Biochemist: The target is a DUF1795 domain-containing protein from Burkholderiaceae: MQQARYYTNEAAFTLPDDSYVDSSFNVIRLPQLNANLVISRGALKDGETLESSLDEQMRRLADQVAELHYSAKQPVTIGPQQDVAGFEMQNRFMRGKEPVYQYQLAWLLPGTRTMMALSYTRATALTDTDAAHWSAIKASIDFRSATRG

The starting design is an 82-residue minibinder: SYREILFPALDAFFDELDRTGGEGETNLAAFFERYFAEVDRRDDGPGAARRRALRREILEDVHRHPLYFAALAAAYRLQRLR

The predicted pose of the binder on its target:
């Protein structure tokens, strides 16, 4: 069993097992943009691909919200070398009587079955300014070599 | 139903997050495990087995479906802003 160094924004820890699954969840409010950014993590099931997992996840979302519309998954690359494959999409749906508009991005951390997902969300239709913010967020993604999972 | 169990759990998570300013539990899976364990201990009425099965399904979704949960949580967080 190999140890692993695990990092948060606030601290670093040595974990006794490098095969841990990180299900941490970050909710970032962007009040000047009237938006939020949610970061989530999960584990890909045995036998699933990222693409098939995302198809199932959108089916689950459709079960829980009204009037879901989402774009086809678009392949993208991220990271400083632009070599980490992922998918992005746009969603809109109703949460009760309130509209929701989202950009979403998901990828596998290199060499793992750990999924990460980002959701940029507003209650009003996304504008060119939102698209610029989203592009900047995606372009800025970098990976710490010591945090693989 | 699934959503009738899920949405109160999300409310509870965001109440905790807001109350602690992010200093408390921020791991959704850990929060839901603790929250549902408490509910499971007290839930003994008609349909309890089905409700336990639904709570397990939600926990599986938390572990396996991060994009789905990001979408829901983000939507839920918007509604809690005033």
């Amino acid at each position: 069993m190999q140890q692993a160094r695990y990092y948060t924004n606030e601290a670093a820890f040595t974990l006794p097992d490098d095969s841990y699954v990180d299900s941490s969840f970050n909710v970032i409010r962007l009040p000047q943009l009237n938006a939020n950014l949610v970061i989530s993590r999960g584990a890909l099931k045995d036998g699933e691909t990222l693409e098939s997992s995302l198809d199932e996840q959108m089916r689950r979302l459709a079960d829980q919200v009204a009037e879901l519309h989402y774009s086809a998954k678009q392949p993208v690359t991220i990271g400083p070398q632009q070599d980490v494959a992922g998918f992005e999409m746009q969603n809109r749906f109703m949460r009760g009587k309130e509209p929701v508009y989202q950009y979403q991005l998901a990828w596998l951390l290199p060499g793992t079955r750990t999924m990460m997902a980002l959701s940029y969300t507003r209650a009003t239709a996304l504008t060119d300014t939102d698209a610029a913010h989203w592009s900047a967020i995606k372009a800025s993604i970098d990976f710490r070599s010591a945090t693989r999972g | 139903s699934y959503r009738e169990i899920l949405f109160p759990a999300l409310d509870a998570f965001f109440d905790e997050l807001d109350r602690t300013g992010g200093e408390g539990e921020t791991n959704l899976a850990a929060f839901f495990e603790r929250y549902f364990a408490e509910v499971d201990r007290r839930d003994d009425g008609p349909g309890a087995a089905r409700r336990r099965a639904l709570r397990r399904e939600i926990l599986e979704d938390v572990h396996r479906h991060p994009l789905y949960f990001a979408a829901l949580a983000a939507a839920y967080r918007l509604q809690r802003l005033r």

How does it sit?

Structural biologist: Its fourth helix lies across the target's strands and against a target helix bearing Gln57, Arg60 and Leu61, with further contacts from the other binder helices. All structures and binding effects here are computed, with no experimental test.

Biochemist: Take the binder mutations step by step. Does histidine 65 to phenylalanine improve, impair or maintain binding?

Structural biologist: It likely improves it. Just before helix 4, the histidine rests against target Gln57 and Arg60. Phenylalanine also reaches Glu56, and its nonpolar ring may better cover these side chains' carbon stretches. Binder Arg64 meanwhile trades a hydrogen bond to the target's Ala43 backbone for a salt bridge with Glu48. This becomes the working design.

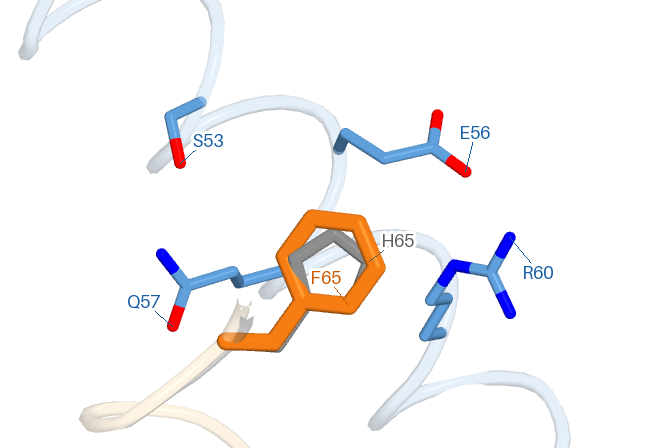
Histidine 65 to phenylalanine beside target Glu56, Gln57 and Arg60, with the old side chain gray, the new orange and target residues blue. The close-ups each come from a single predicted structure, whose polar contacts are dashed; some don't hold up in repeat predictions, and the text doesn't count them.

Biochemist: Is binding gained or reduced with leucine 17 to lysine?

Structural biologist: Neither; predicted binding is about the same. In helix 1, leucine only grazes target Val27. Lysine meets it more fully, but binder Leu67 and Leu78 each lose some packing, perhaps offsetting that. Leucine stays.

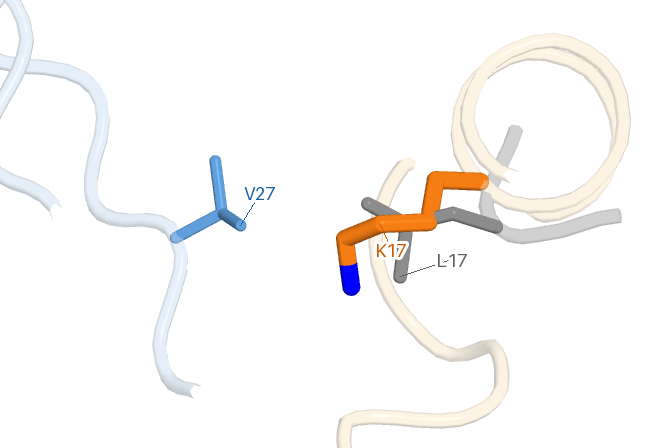
Leucine 17 to lysine beside target Val27.

Biochemist: Should arginine 77 to threonine go into affinity maturation?

Structural biologist: No; it is predicted to undermine binding. This helix 4 position still touches target Val27 and gains a hydrogen bond to Asn36, while binder Asp18 pairs with target Arg29. The contacts don't explain the decline.

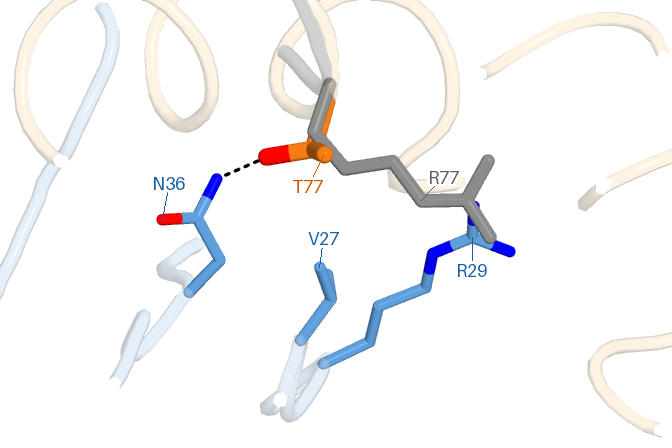
Arginine 77 to threonine beside target Val27, Arg29 and Asn36.

Biochemist: Would leucine 17 to phenylalanine be preferred over the working design?

Structural biologist: Yes, it is expected to bind better and is carried forward. The larger ring turns a glancing touch on target Val27 into hydrophobic packing, a plausible source of the gain. Binder Thr26 also settles against target Phe25, and binder Glu60 forms a salt bridge with target Lys45.

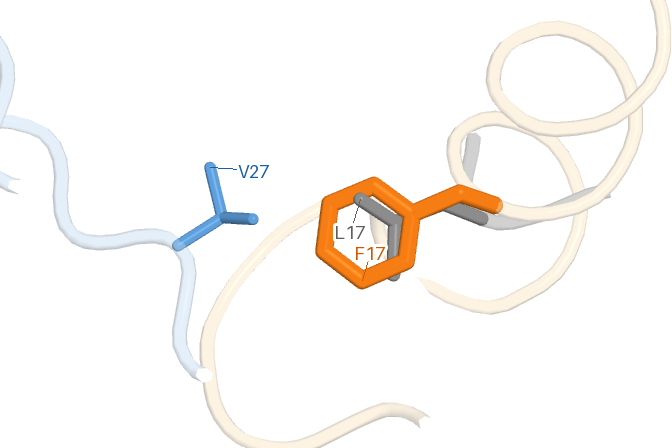
Leucine 17 to phenylalanine beside target Val27.

Biochemist: So if I change phenylalanine 17 to tyrosine, does binding go down?

Structural biologist: Yes, predicted binding drops sharply. Tyrosine keeps the packing and hydrogen-bonds to the target's Val27 backbone, but binder Gly24 loses its own backbone bond there, and binder Thr26 loses its packing against target Phe25. The hydroxyl may compete with the binder's loop for that strand.

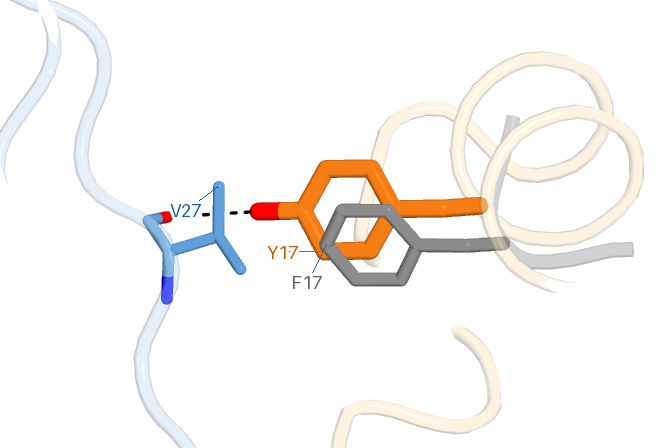
Phenylalanine 17 to tyrosine beside target Val27.

Biochemist: What is your estimate for arginine 64 to tyrosine?

Structural biologist: It likely impairs binding greatly. From the end of helix 3, tyrosine lies against target Ala43 and Lys45 but cannot replace arginine's salt bridge with Glu48, which may be the main cost. Binder Glu60 also loses its bridge, and Thr26 its packing.

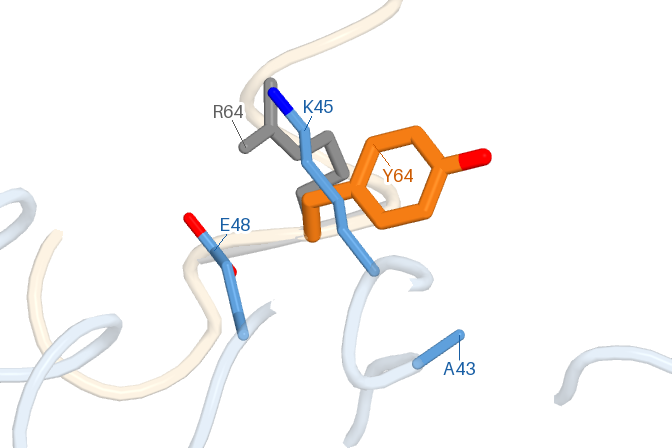
Arginine 64 to tyrosine beside target Ala43, Lys45 and Glu48.

Biochemist: Is binding gained or reduced with arginine 64 to glutamine?

Structural biologist: Much reduced, in the prediction. Glutamine still touches target Lys45, but the same salt bridges disappear. Since an aromatic and a flexible polar replacement both fare poorly, the positive charge probably matters. Arginine stays.

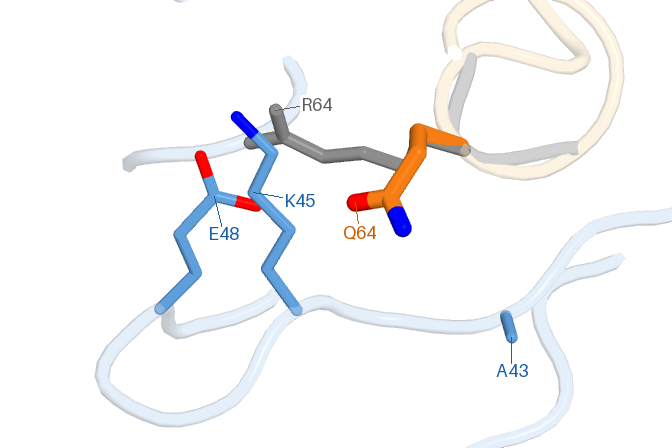
Arginine 64 to glutamine beside target Ala43, Lys45 and Glu48.

Biochemist: Should threonine 26 to serine be included?

Structural biologist: No; modelled binding is far weaker. This loop threonine pairs backbone to backbone with target Phe25 and packs against it. The variant cannot be placed reliably, so I can only infer that threonine's extra methyl helps seat the loop.

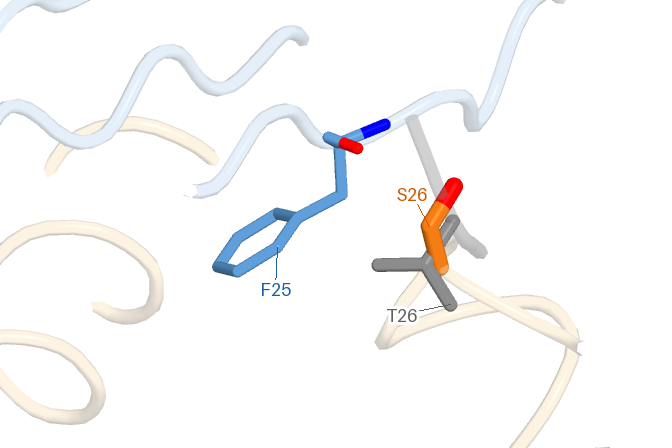
Threonine 26 to serine, overlaid on the working design's pose, beside target Phe25.

Biochemist: Would glutamate 60 to arginine be preferred?

Structural biologist: No; neither is predicted to bind better, so glutamate stays. This helix 3 position loses its salt bridge with target Lys45 and finds no lasting replacement. That bridge seems dispensable, which points to target Glu48 as the important partner in the position 64 steps.

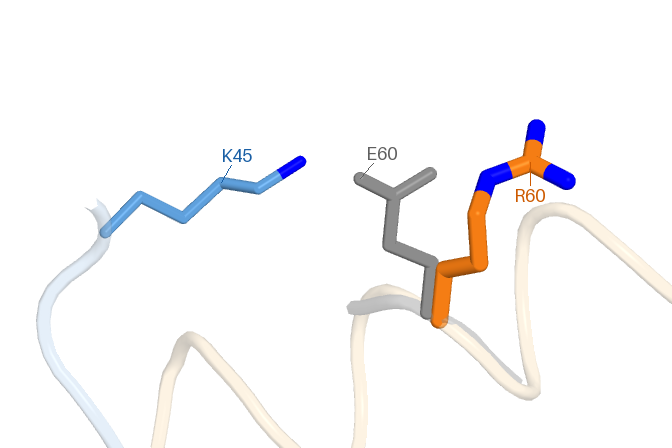
Glutamate 60 to arginine beside target Lys45.

Biochemist: If I change leucine 78 to methionine, does binding go down?

Structural biologist: Yes, it is computed to drop. Near the end of helix 4, leucine sits against target Thr121, Arg122 and Ala123. Methionine exchanges Thr121 for Ala35 and Asn36, and binder Thr26 loses its packing. The branched leucine may fit this patch more snugly.

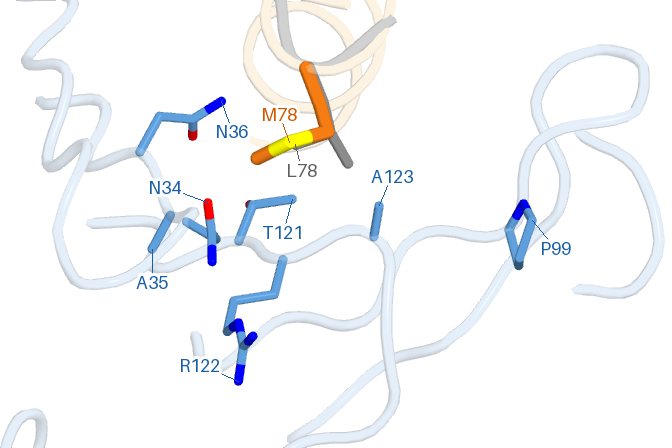
Leucine 78 to methionine beside target Ala35, Asn36, Thr121, Arg122 and Ala123.

Biochemist: Does glutamate 25 to serine improve, impair or maintain binding?

Structural biologist: It likely maintains it. Serine removes a negative loop charge near target Glu10 and only brushes target Ser24, Phe25 and Asn26. The repulsion presumably costs little, and the working design keeps glutamate.

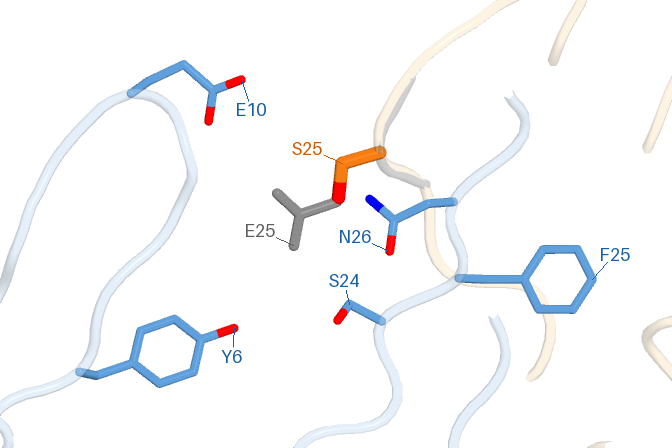
Glutamate 25 to serine beside target Glu10, Ser24, Phe25 and Asn26.

Biochemist: Is binding gained or reduced with alanine 70 to glutamate?

Structural biologist: Greatly reduced, by prediction. Alanine faces target Val38 from helix 4, and the variant has no trustworthy placement. There is probably no room for a long, charged side chain against those strands.

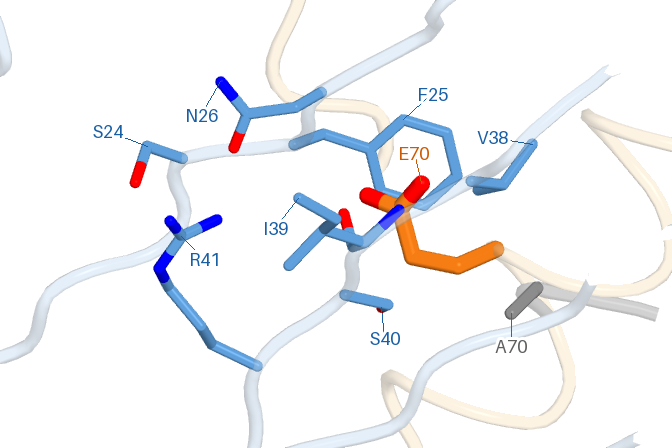
Alanine 70 to glutamate, overlaid on the working design's pose, beside target Phe25, Val38 and Ser40.

Biochemist: Should tyrosine 76 to phenylalanine go in?

Structural biologist: Yes; it is predicted to boost binding and joins the working design. The helix 4 ring stays against target Arg95 but gives up a hydrogen bond to it, while binder Arg3 gains one to the target's Gln64 backbone. Ring packing seems sufficient, though the contacts don't clearly explain the gain.

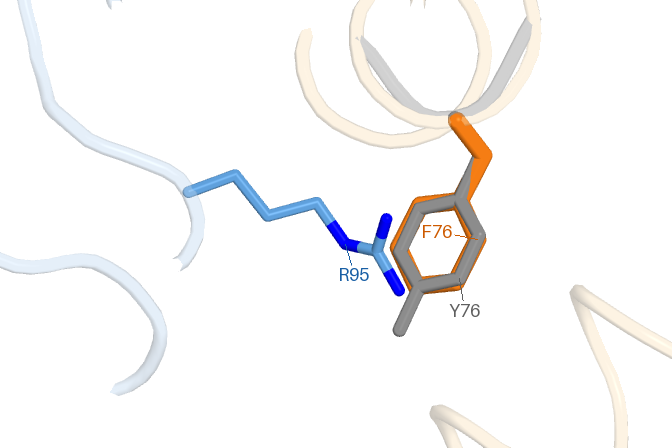
Tyrosine 76 to phenylalanine beside target Arg95.

Biochemist: Would glycine 22 to aspartate be preferred?

Structural biologist: No, the working design is expected to bind far better. The glycine has no consistent target contact, and the variant's placement is uncertain. Glycine may permit a backbone turn that the loop needs to reach the target.

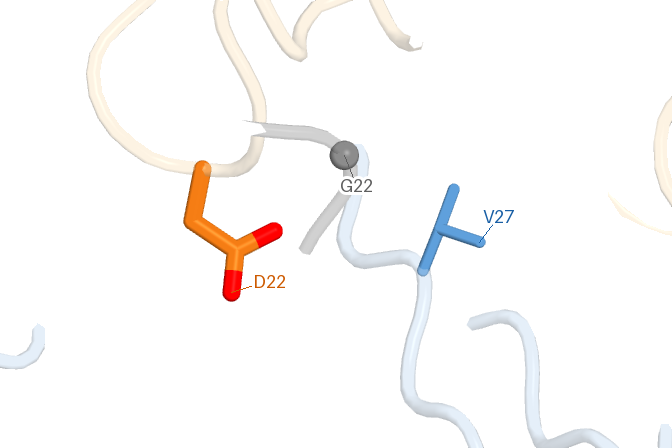
Glycine 22 to aspartate, overlaid on the working design's pose, with target Val27.

Biochemist: If I change phenylalanine 14 to tyrosine, does binding go down?

Structural biologist: Yes, predicted binding falls steeply. This helix 1 ring rests on target Val27. No dependable arrangement emerges for the variant, but a hydroxyl may be hard to accommodate in that nonpolar contact.

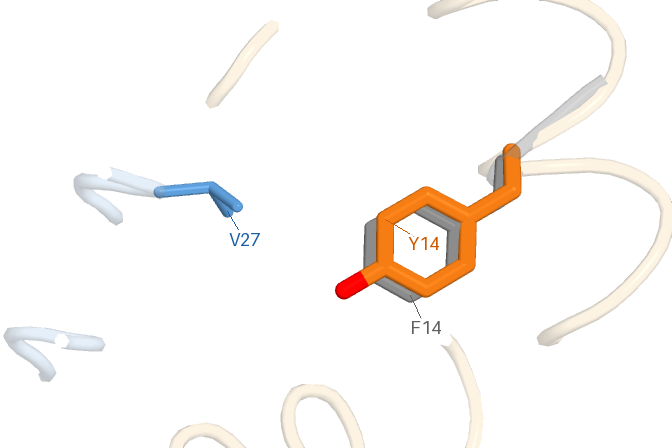
Phenylalanine 14 to tyrosine, overlaid on the working design's pose, beside target Val27.

Biochemist: With binder Phe76 now present, what is your estimate for phenylalanine 17 to tyrosine?

Structural biologist: It likely impairs binding severely again. Phenylalanine packs against target Val27, whereas this time the tyrosine variant cannot be positioned with confidence. The hydroxyl seems unwelcome in both backgrounds.

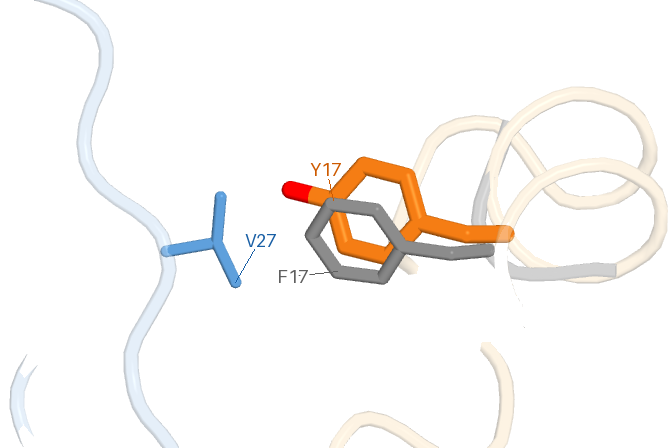
Phenylalanine 17 to tyrosine, overlaid on the working design's pose, beside target Val27.

Biochemist: Is binding gained or reduced with phenylalanine 69 to isoleucine?

Structural biologist: Neither; it is essentially unchanged in the model. From helix 4, isoleucine packs against target Phe25, which the ring only skims. The added contact brings no evident benefit, so phenylalanine stays.

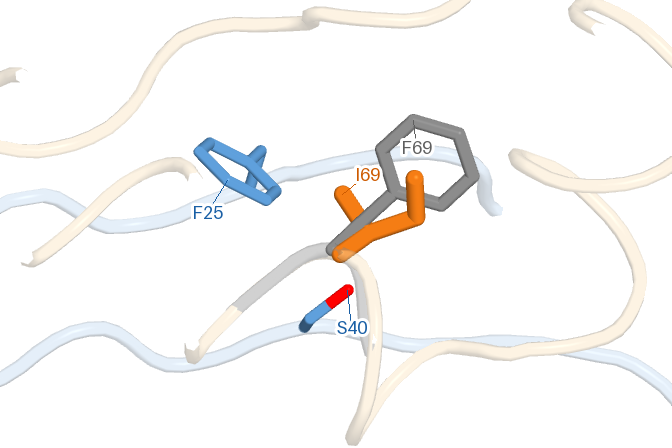
Phenylalanine 69 to isoleucine beside target Phe25 and Ser40.

Biochemist: Which design is best overall?

Structural biologist: The one combining histidine 65 to phenylalanine, leucine 17 to phenylalanine and tyrosine 76 to phenylalanine, predicted to bind far better than the start: SYREILFPALDAFFDEFDRTGGEGETNLAAFFERYFAEVDRRDDGPGAARRRALRREILEDVHRFPLYFAALAAAFRLQRLR

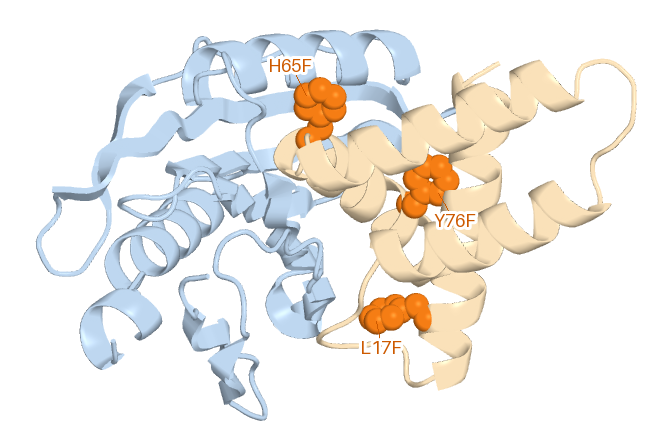
The final complex, with the target pale blue, the binder pale orange and side chains differing from the start as orange spheres.

Biochemist: What does this target want from a binder?

Structural biologist: The predictions favor a closely seated fourth helix, with small Ala70 against target Val38, arginine at 77 and branched Leu78. Binder Pro66, Leu67 and Tyr68 make extensive contacts too, though no step varies them. Phenylalanine is favored at binder positions 14 and 17 against target Val27, at 65 against the target helix, and at 76 against target Arg95. So are a positive Arg64 facing target Glu48 and a binder loop that keeps Gly22 and Thr26 and pairs with the target's strand.

They argue against tyrosine at binder positions 14 and 17, a large charged residue at 70, neutral replacements at 64, threonine at 77 and methionine at 78. Binder positions 25, 60 and 69 tolerate the mutations tried.